Engineer: Which surface of the target, an ABC transporter ATPase, does this 63-residue minibinder cover?

The target sequence is: MYIPFENLPLESKIWIYQSNRKFTDEEFTEIQIAAEAFIQNWSAHGASLEASYLLKYNRFIIFAVNPEVQPATGCSIDKSVQFIQELEQKYKVDLLDKMNVTFKNGEFVAHKTLIEFKKMAKDKAVTGSTIVFNNLVNSIEEFNESWEVAAEDSWHSRFF

The starting binder is: QESEEFMKAMRKLFDKMRKEFEKHGKKGALQFFRKAMKKADDLSDEEEEEMLRAFLDFFEENR

This is the structural model for those sequences.
Amino acid sequence: MYIPFENLPLESKIWIYQSNRKFTDEEFTEIQIAAEAFIQNWSAHGASLEASYLLKYNRFIIFAVNPEVQPATGCSIDKSVQFIQELEQKYKVDLLDKMNVTFKNGEFVAHKTLIEFKKMAKDKAVTGSTIVFNNLVNSIEEFNESWEVAAEDSWHSRFF
Amino acid sequence: QESEEFMKAMRKLFDKMRKEFEKHGKKGALQFFRKAMKKADDLSDEEEEEMLRAFLDFFEENR
Repeated sequence: MYIPFENLPLESKIWIYQSNRKFTDEEFTEIQIAAEAFIQNWSAHGASLEASYLLKYNRFIIFAVNPEVQPATGCSIDKSVQFIQELEQKYKVDLLDKMNVTFKNGEFVAHKTLIEFKKMAKDKAVTGSTIVFNNLVNSIEEFNESWEVAAEDSWHSRFF
Repeated sequence: QESEEFMKAMRKLFDKMRKEFEKHGKKGALQFFRKAMKKADDLSDEEEEEMLRAFLDFFEENR
């Protein structure tokens, strides 16, 4: 069952999927329709999940579930991964590869492999104050506070 | 190319990180990993990449 993201409690569980390329606005419009349809029918143990989604920066697909109504199960998480895999096939993108860093580079959101980001850190092209997207956040509370965060305040600090 | 010694060391590190997660939660495990990676400054690029992949997989599995 779809709930507006702002109406989910702060302890809601969150999953973040980051694309290796920027989606077009048309692609993101198509993804919004598909994601809302998926969320409407997303269930565990025959009960609807109270869930939402966000689409950000033409690059991130974010799911959230209120665990107090019905927690997501392994089976229901597998269905969400299957949905993401269908998007990967349709748009020819990687959404499940985690060996990347997305970060703010001036006014742009940049995407690099971990090896490339490490090289940029050595070359001083990025610093501890660079804003990175910390996709390890687990709740809406953490997402609101620490998703877009200085690299020195996330696991990315290891590169500095 | 990863050695047997590296894979054994990585397994021991992640066993300790799991214990830190159980005891002090996500923040404790992250701090433990950060300190361990500081000490392991002589890793090859391939070894570091494997370590980071395991790290990211760990937090995905323990959400």

Analyst: Its second and third helices cover a hydrophobic patch formed by target Met99, Leu114, Ile115, Leu136, Trp155 and Phe159, along with the positively charged Lys98, Lys118 and Arg158. Its tail reaches target Trp15. All structures and outcomes here are predictions, untested by experiment.

Engineer: Taking the best binder so far as the parent sequence, what does Glu48 to Ala do?

Analyst: It brings a large predicted loss. Glu48, on the binder's third helix, forms salt bridges with target Lys118 and Arg158. With alanine, the binder has no reliable placement, which suggests that pairing with these positive charges helps anchor it.

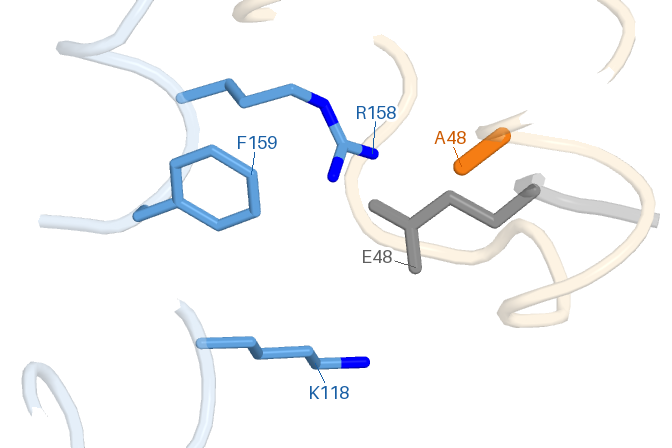
Glu48 to Ala near target Lys118, Arg158 and Phe159, with the old side chain gray, the new one orange and target residues blue. Dashes in these pictures mark polar contacts in a single prediction; the text follows the consensus of the predictions, so the two can differ.

Engineer: What about Lys26 to Arg, Arg34 to Asn and Leu56 to Phe?

Analyst: This mutant outperforms in silico and becomes the parent sequence. On the second helix, Arg26 keeps a hydrogen bond to the backbone of target Leu136, but trades a salt bridge with Glu142 for packing against Asn138. Position 34 gives up its hydrogen bond to target Ser157 and rests on Trp155. On the third helix, Phe56 retains target Lys98, Leu136 and Trp155 and adds Met99. The larger ring may fill the patch better, though no change is isolated here.

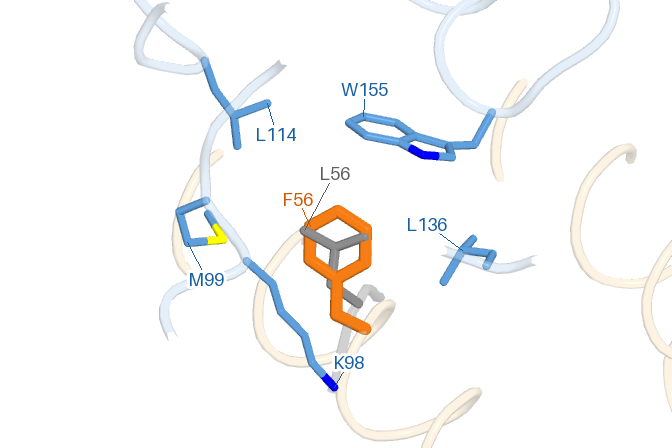
Leu56 to Phe among target Lys98, Met99, Leu114, Leu136 and Trp155.

Engineer: And Arg26 to Thr, Glu48 to Ser and Glu60 to Gln?

Analyst: That underperforms by a wide margin in silico. Thr26 loses the backbone bond to target Leu136, Ser48 the salt bridges to Lys118 and Arg158, and Gln60 the salt bridge to Lys98. Removing acids opposite a basic surface is a plausible cause.

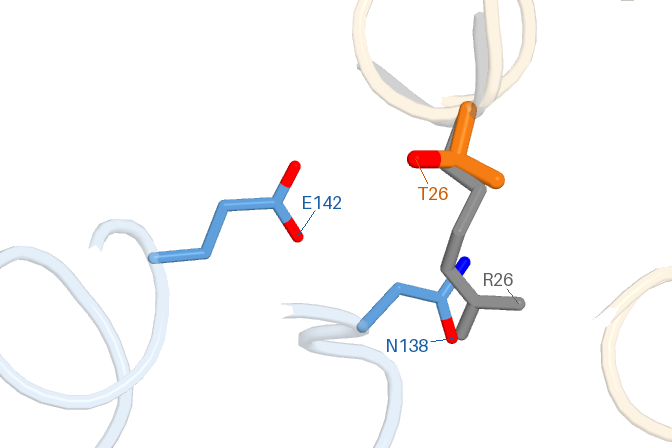
Arg26 to Thr near target Asn138 and Glu142, with the old binder laid onto the new pose.

Engineer: How do Asn34 to Ala, Asp45 to Pro and Arg63 to Tyr fare?

Analyst: The predicted loss is large. In the parent sequence, Asn34 touches target Trp155, Asp45 touches Ile115, and the terminal Arg63 lies against Trp15 while hydrogen bonding to Asn138 and the Ile14 backbone. The mutant's position is too uncertain for its contacts to reveal which change is responsible.

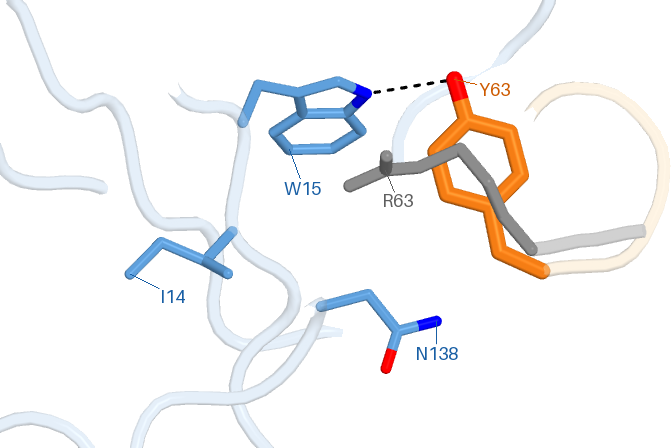
Arg63 to Tyr beside target Ile14, Trp15 and Asn138.

Engineer: What happens with Glu48 to His, Glu49 to Ile and Arg63 to Trp?

Analyst: It heavily underperforms in silico, and no dependable bound arrangement emerges. The changes affect Glu48's salt bridges, Glu49's packing against target Met99 and Arg63's hydrogen bonds. Given the alanine result, losing Glu48 could be enough.

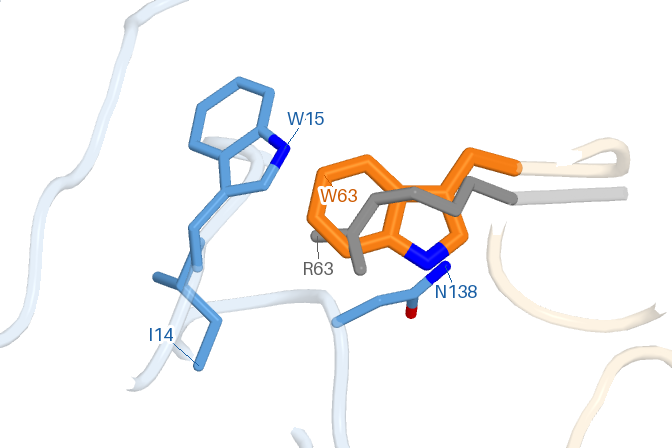
Arg63 to Trp beside target Ile14, Trp15 and Asn138.

Engineer: And Glu49 to Lys alone?

Analyst: The prediction is about level, so the parent sequence stays. Glutamate lies against target Met99, and lysine against Met99 and Ile115. Since reversing the charge is tolerated, this third-helix position probably works through the hydrocarbon part of its side chain.

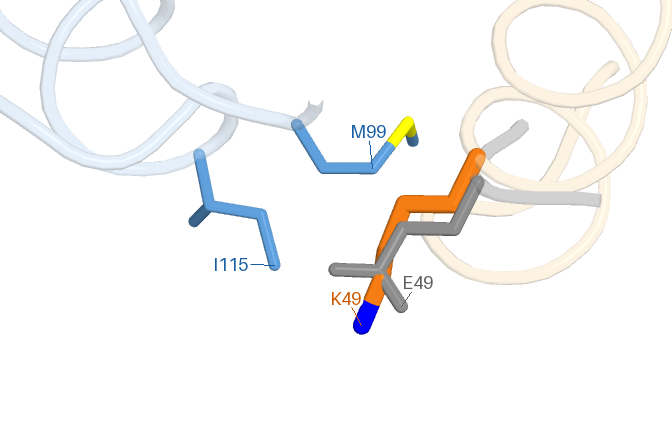
Glu49 to Lys next to target Met99 and Ile115.

Engineer: What about Asp45 to Ala, Glu48 to Gln and Phe59 to Leu?

Analyst: Together they give a predicted loss. Ala45 lets go of target Ile115, while Leu59 settles against Leu136, which phenylalanine only grazes. Gln48 still reaches target Lys118 and Arg158, but with neutral hydrogen bonds. These may partly replace the salt bridges, which would fit a milder loss than with alanine at 48.

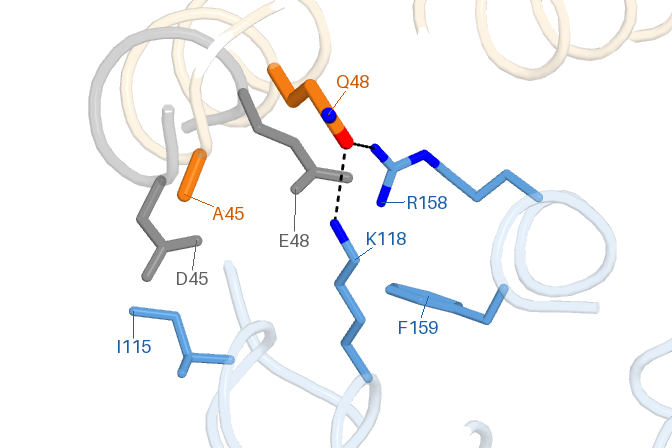
Glu48 to Gln and Asp45 to Ala near target Ile115, Lys118, Arg158 and Phe159.

Engineer: What does Asn34 to Arg do?

Analyst: It yields a predicted gain and is carried forward. The restored arginine keeps asparagine's contact with target Trp155 and extends to Ser154, so its reach probably helps. This also suggests that the earlier gain comes from Arg26, Phe56 or both, despite Asn34.

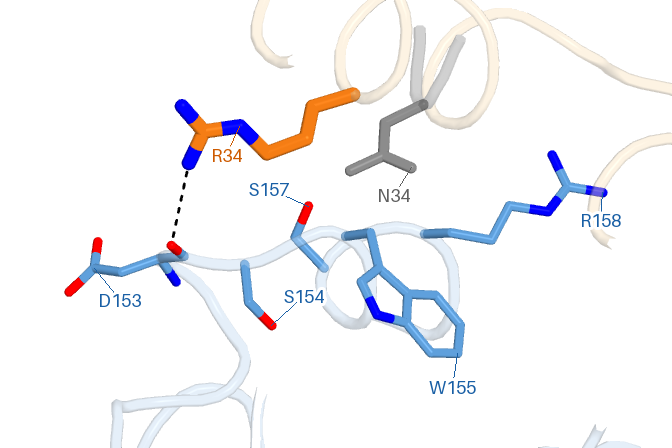
Asn34 to Arg near target Asp153, Ser154 and Trp155.

Engineer: How about Arg26 to Glu, Met37 to Leu and Glu49 to Val?

Analyst: In silico, it underperforms. Leu37 preserves methionine's contacts with target Arg158, and Val49 still meets Met99 and Ile115. Glu26 hydrogen bonds to target Asn138 in place of the Leu136 backbone, while binder Leu30 and Arg34 slip off Leu136 and Trp155, respectively. That points tentatively to position 26.

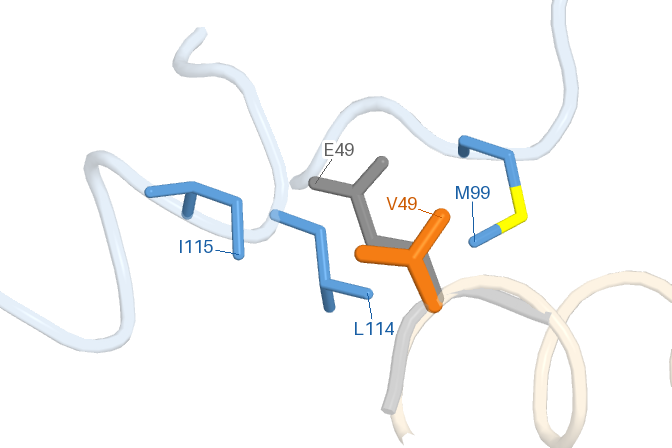
Glu49 to Val beside target Met99, Leu114 and Ile115.

Engineer: And Lys38 to Asn?

Analyst: There is no appreciable predicted difference, and lysine stays. From the second helix, it hydrogen bonds to the backbone of target Ser157 and Phe160, whereas asparagine bonds to that of Arg158. One arrangement seems to substitute for the other.

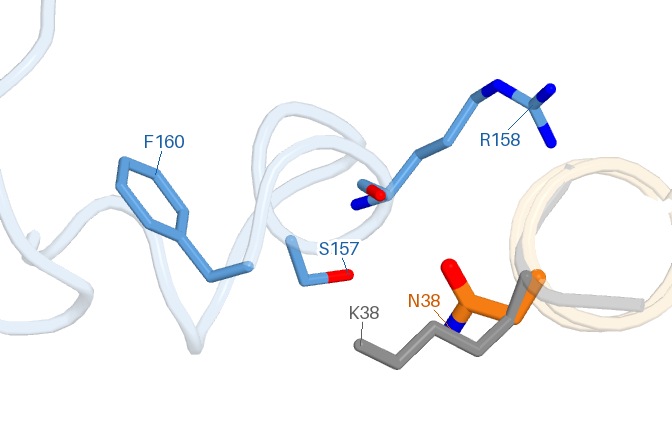
Lys38 to Asn near target Ser157, Arg158 and Phe160.

Engineer: What comes of Ala40 to Thr, Phe56 to Leu and Arg63 to Trp?

Analyst: A large predicted loss. Thr40, in a binder loop, keeps the backbone hydrogen bond to target Arg158, and Trp63 still engages Ile14 and Trp15. Leu56 loses target Met99, and binder Leu30 and Phe33 leave the hydrophobic patch, although Phe55 gains contact there. The smaller side chain at 56 may contribute, but the other changes could too.

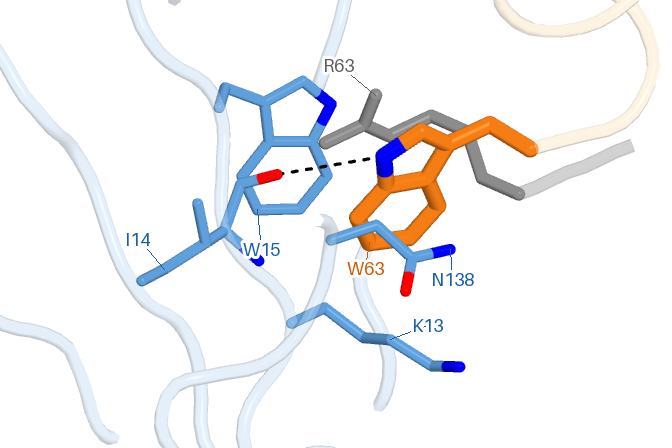
Arg63 to Trp among target Lys13, Ile14, Trp15 and Asn138.

Engineer: And Arg26 to Lys, Leu43 to Ile and Phe56 to Ala?

Analyst: This mutant underperforms sharply in silico. Lys26 keeps the backbone bond to target Leu136 and pairs with Glu142, and loop position 43 only brushes Arg158 either way. Ala56 retains target Met99 and Leu136 but loses Lys98 and Trp155, making the missing ring the likeliest cause.

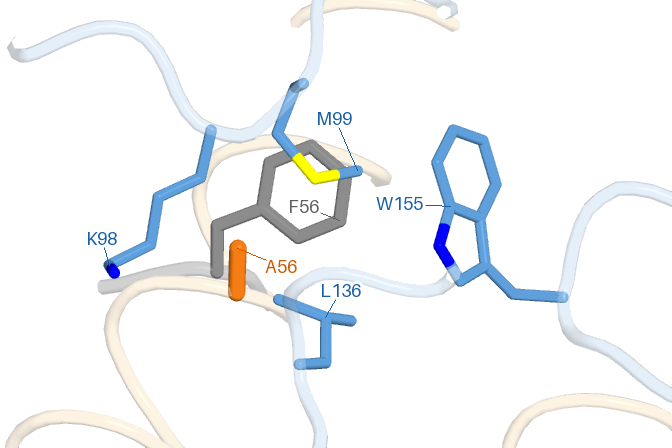
Phe56 to Ala among target Lys98, Met99, Leu136 and Trp155.

Engineer: What about Glu48 to Gly, Glu49 to Asp and Phe56 to Met?

Analyst: The result is a large predicted loss. Gly48 cannot form the salt bridges, the shorter Asp49 loses its packing against target Met99 and Ile115, and Met56 also loses Met99. Glycine may loosen the third helix as well, so several causes are possible.

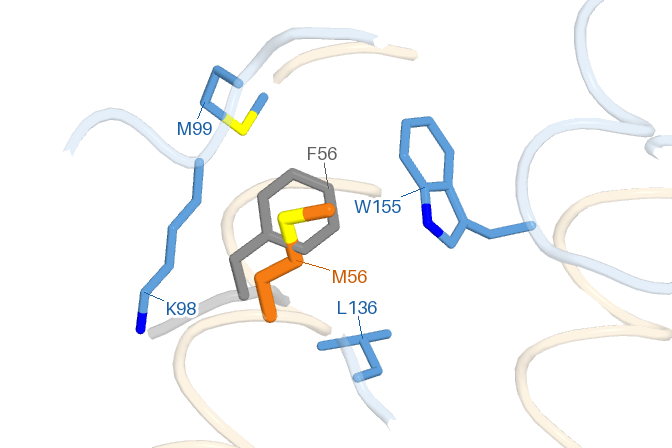
Phe56 to Met among target Lys98, Met99, Leu136 and Trp155.

Engineer: How does Glu60 to Asp compare?

Analyst: It roughly ties in silico, and glutamate is kept. From late in the third helix, either acid forms a salt bridge with target Lys98, so the exact length appears unimportant.

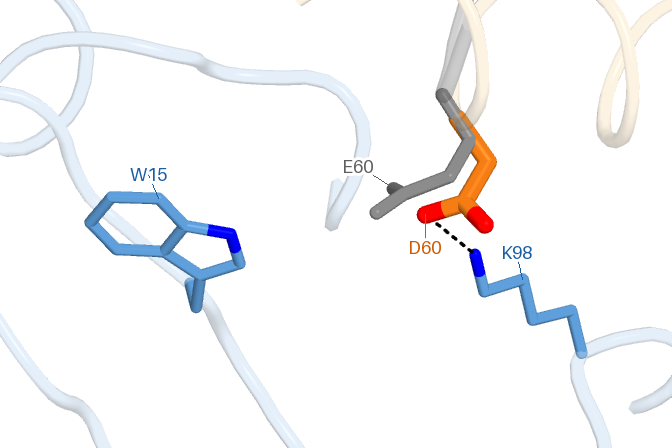
Glu60 to Asp near target Trp15 and Lys98.

Engineer: And Glu60 to Gln?

Analyst: That underperforms the parent sequence in silico. Glutamine touches target Lys98 and hydrogen bonds to it, but the salt bridge is gone, and packing around target Leu136 and Trp155 rearranges. Aspartate preserves the charge and glutamine the size, so the comparison suggests that charge is what counts here.

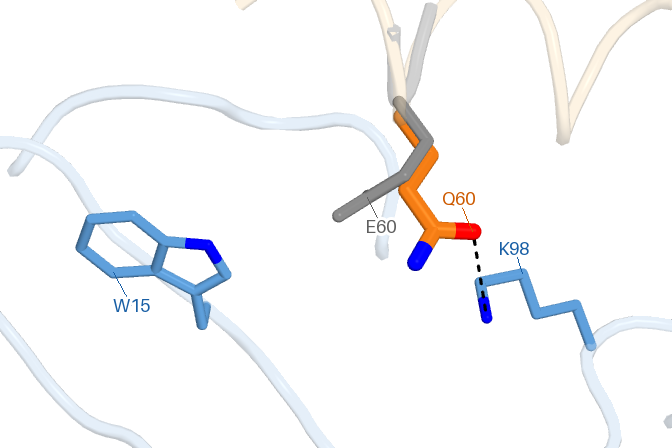
Glu60 to Gln near target Trp15 and Lys98.

Engineer: What do Met17 to Leu, Ala40 to Ile and Leu52 to Phe give?

Analyst: A predicted gain, and all three enter the parent sequence. Position 17, on the first helix, has no lasting target contact before or after, and Ile40 keeps the backbone bond to target Arg158. On the third helix, Leu52 touches target Leu114 and Trp155, while Phe52 also reaches Met99, Arg158 and Phe159. Fuller coverage of the patch is a reasonable explanation, though the other changes might help the binder's own packing.

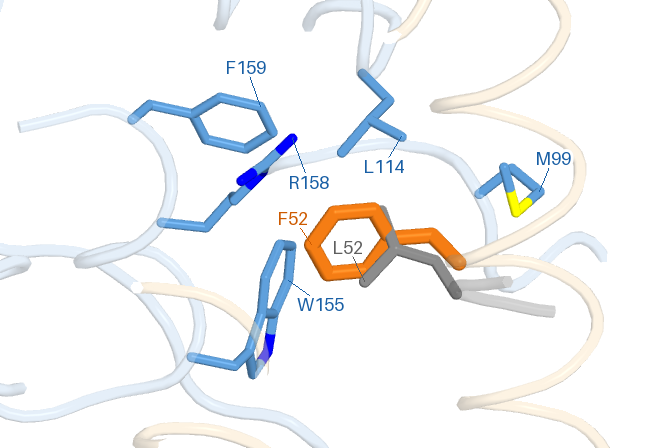
Leu52 to Phe among target Met99, Leu114, Trp155, Arg158 and Phe159.

Engineer: How about Arg26 to Leu, Met37 to Gln and Ser44 to Thr?

Analyst: It underperforms in silico. The Leu26 side chain cannot bond to the backbone of target Leu136. Gln37 adds a hydrogen bond to target Arg158 but loses methionine's packing against Trp155. Loop position 44 has little contact to lose, so the other changes seem more likely to matter.

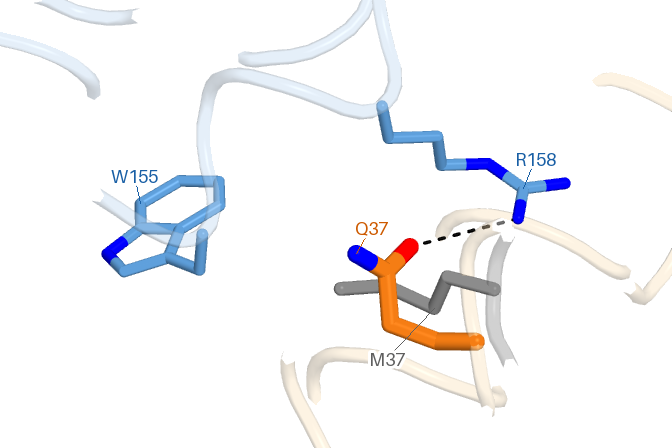
Met37 to Gln beside target Trp155 and Arg158.

Engineer: And Arg26 to Val, Arg34 to Gln and Glu60 to Gln?

Analyst: This is a predicted loss. Val26 drops the backbone bond to target Leu136, and Gln60 the salt bridge to Lys98. Arg34 bonds to the backbone of target Glu152 and lies along Asp153, Ser154 and Trp155, whereas Gln34 merely skims Trp155. Gln60 is unfavorable alone, so the share due to the others is unclear.

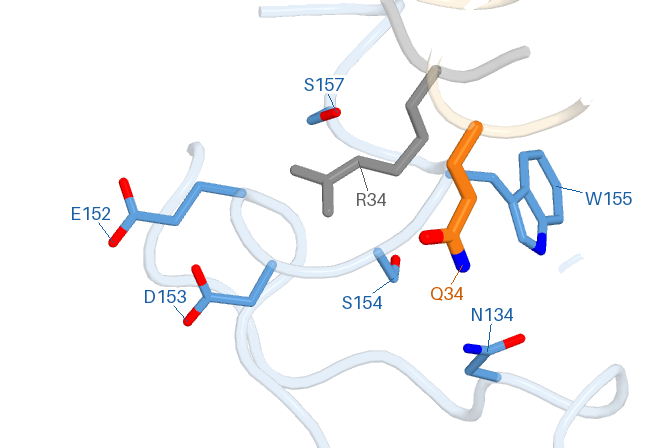
Arg34 to Gln near target Glu152, Asp153, Ser154 and Trp155.

Engineer: What about Arg26 to Lys, Leu43 to Ile and Phe52 to Tyr?

Analyst: In silico, the mutant underperforms by far. Lys26 keeps the backbone bond to target Leu136, and position 43 is peripheral either way. Tyr52 retains the hydrophobic contacts but loses target Arg158, while binder Arg34 loses Glu152 and Asp153. These shifts hardly explain so large a drop. Burying tyrosine's hydroxyl among nonpolar groups may be costly, but that is an inference.

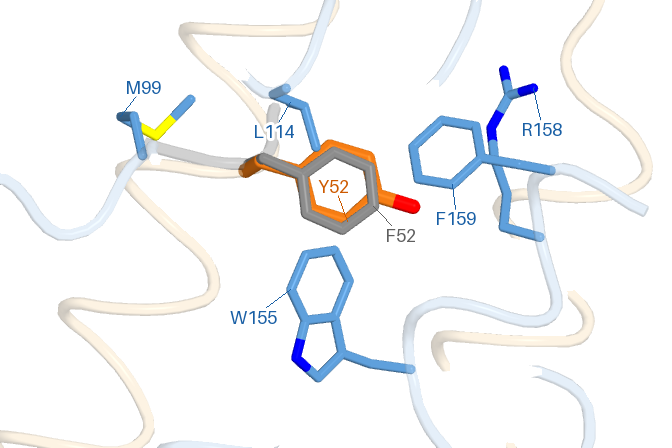
Phe52 to Tyr among target Met99, Leu114, Trp155, Arg158 and Phe159.

Engineer: Which design is best overall?

Analyst: The predictions favor this sequence: QESEEFMKAMRKLFDKLRKEFEKHGRKGALQFFRKAMKKIDDLSDEEEEEMFRAFFDFFEENR

It carries Met17 to Leu, Lys26 to Arg, Ala40 to Ile, Leu52 to Phe and Leu56 to Phe, with Arg34 back as it starts. It far outperforms the starting binder in silico, and its interface is modelled with confidence.

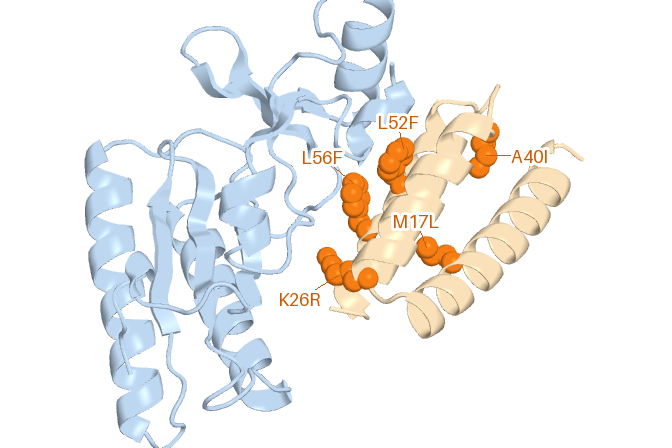
The final complex, with the target pale blue, the binder pale orange and side chains that differ from the start as orange spheres.

Engineer: So what does this target want from a binder?

Analyst: The predictions favor an aromatic center flanked by acids. Binder Phe52 and Phe56, alongside Phe55, cover the target patch around Met99, Leu114, Leu136 and Trp155, although neither new ring is tested alone. The evidence for the acids is more direct: Glu48 pairs with target Lys118 and Arg158, and either glutamate or aspartate at 60 pairs with Lys98.

Around that center, they favor a long arginine at 34, lying along target Glu152 to Trp155. With less certainty, they favor a hydrogen bond donor at 26 that reaches the target's Leu136 backbone, methionine at 37 against Trp155, and arginine at 63 beside Trp15. Binder position 49 tolerates lysine, and 38 tolerates asparagine.

The predictions argue against removing the negative charge at 48 or 60 and, on the evidence of combined changes, against shrinking Phe56 or adding a hydroxyl to Phe52.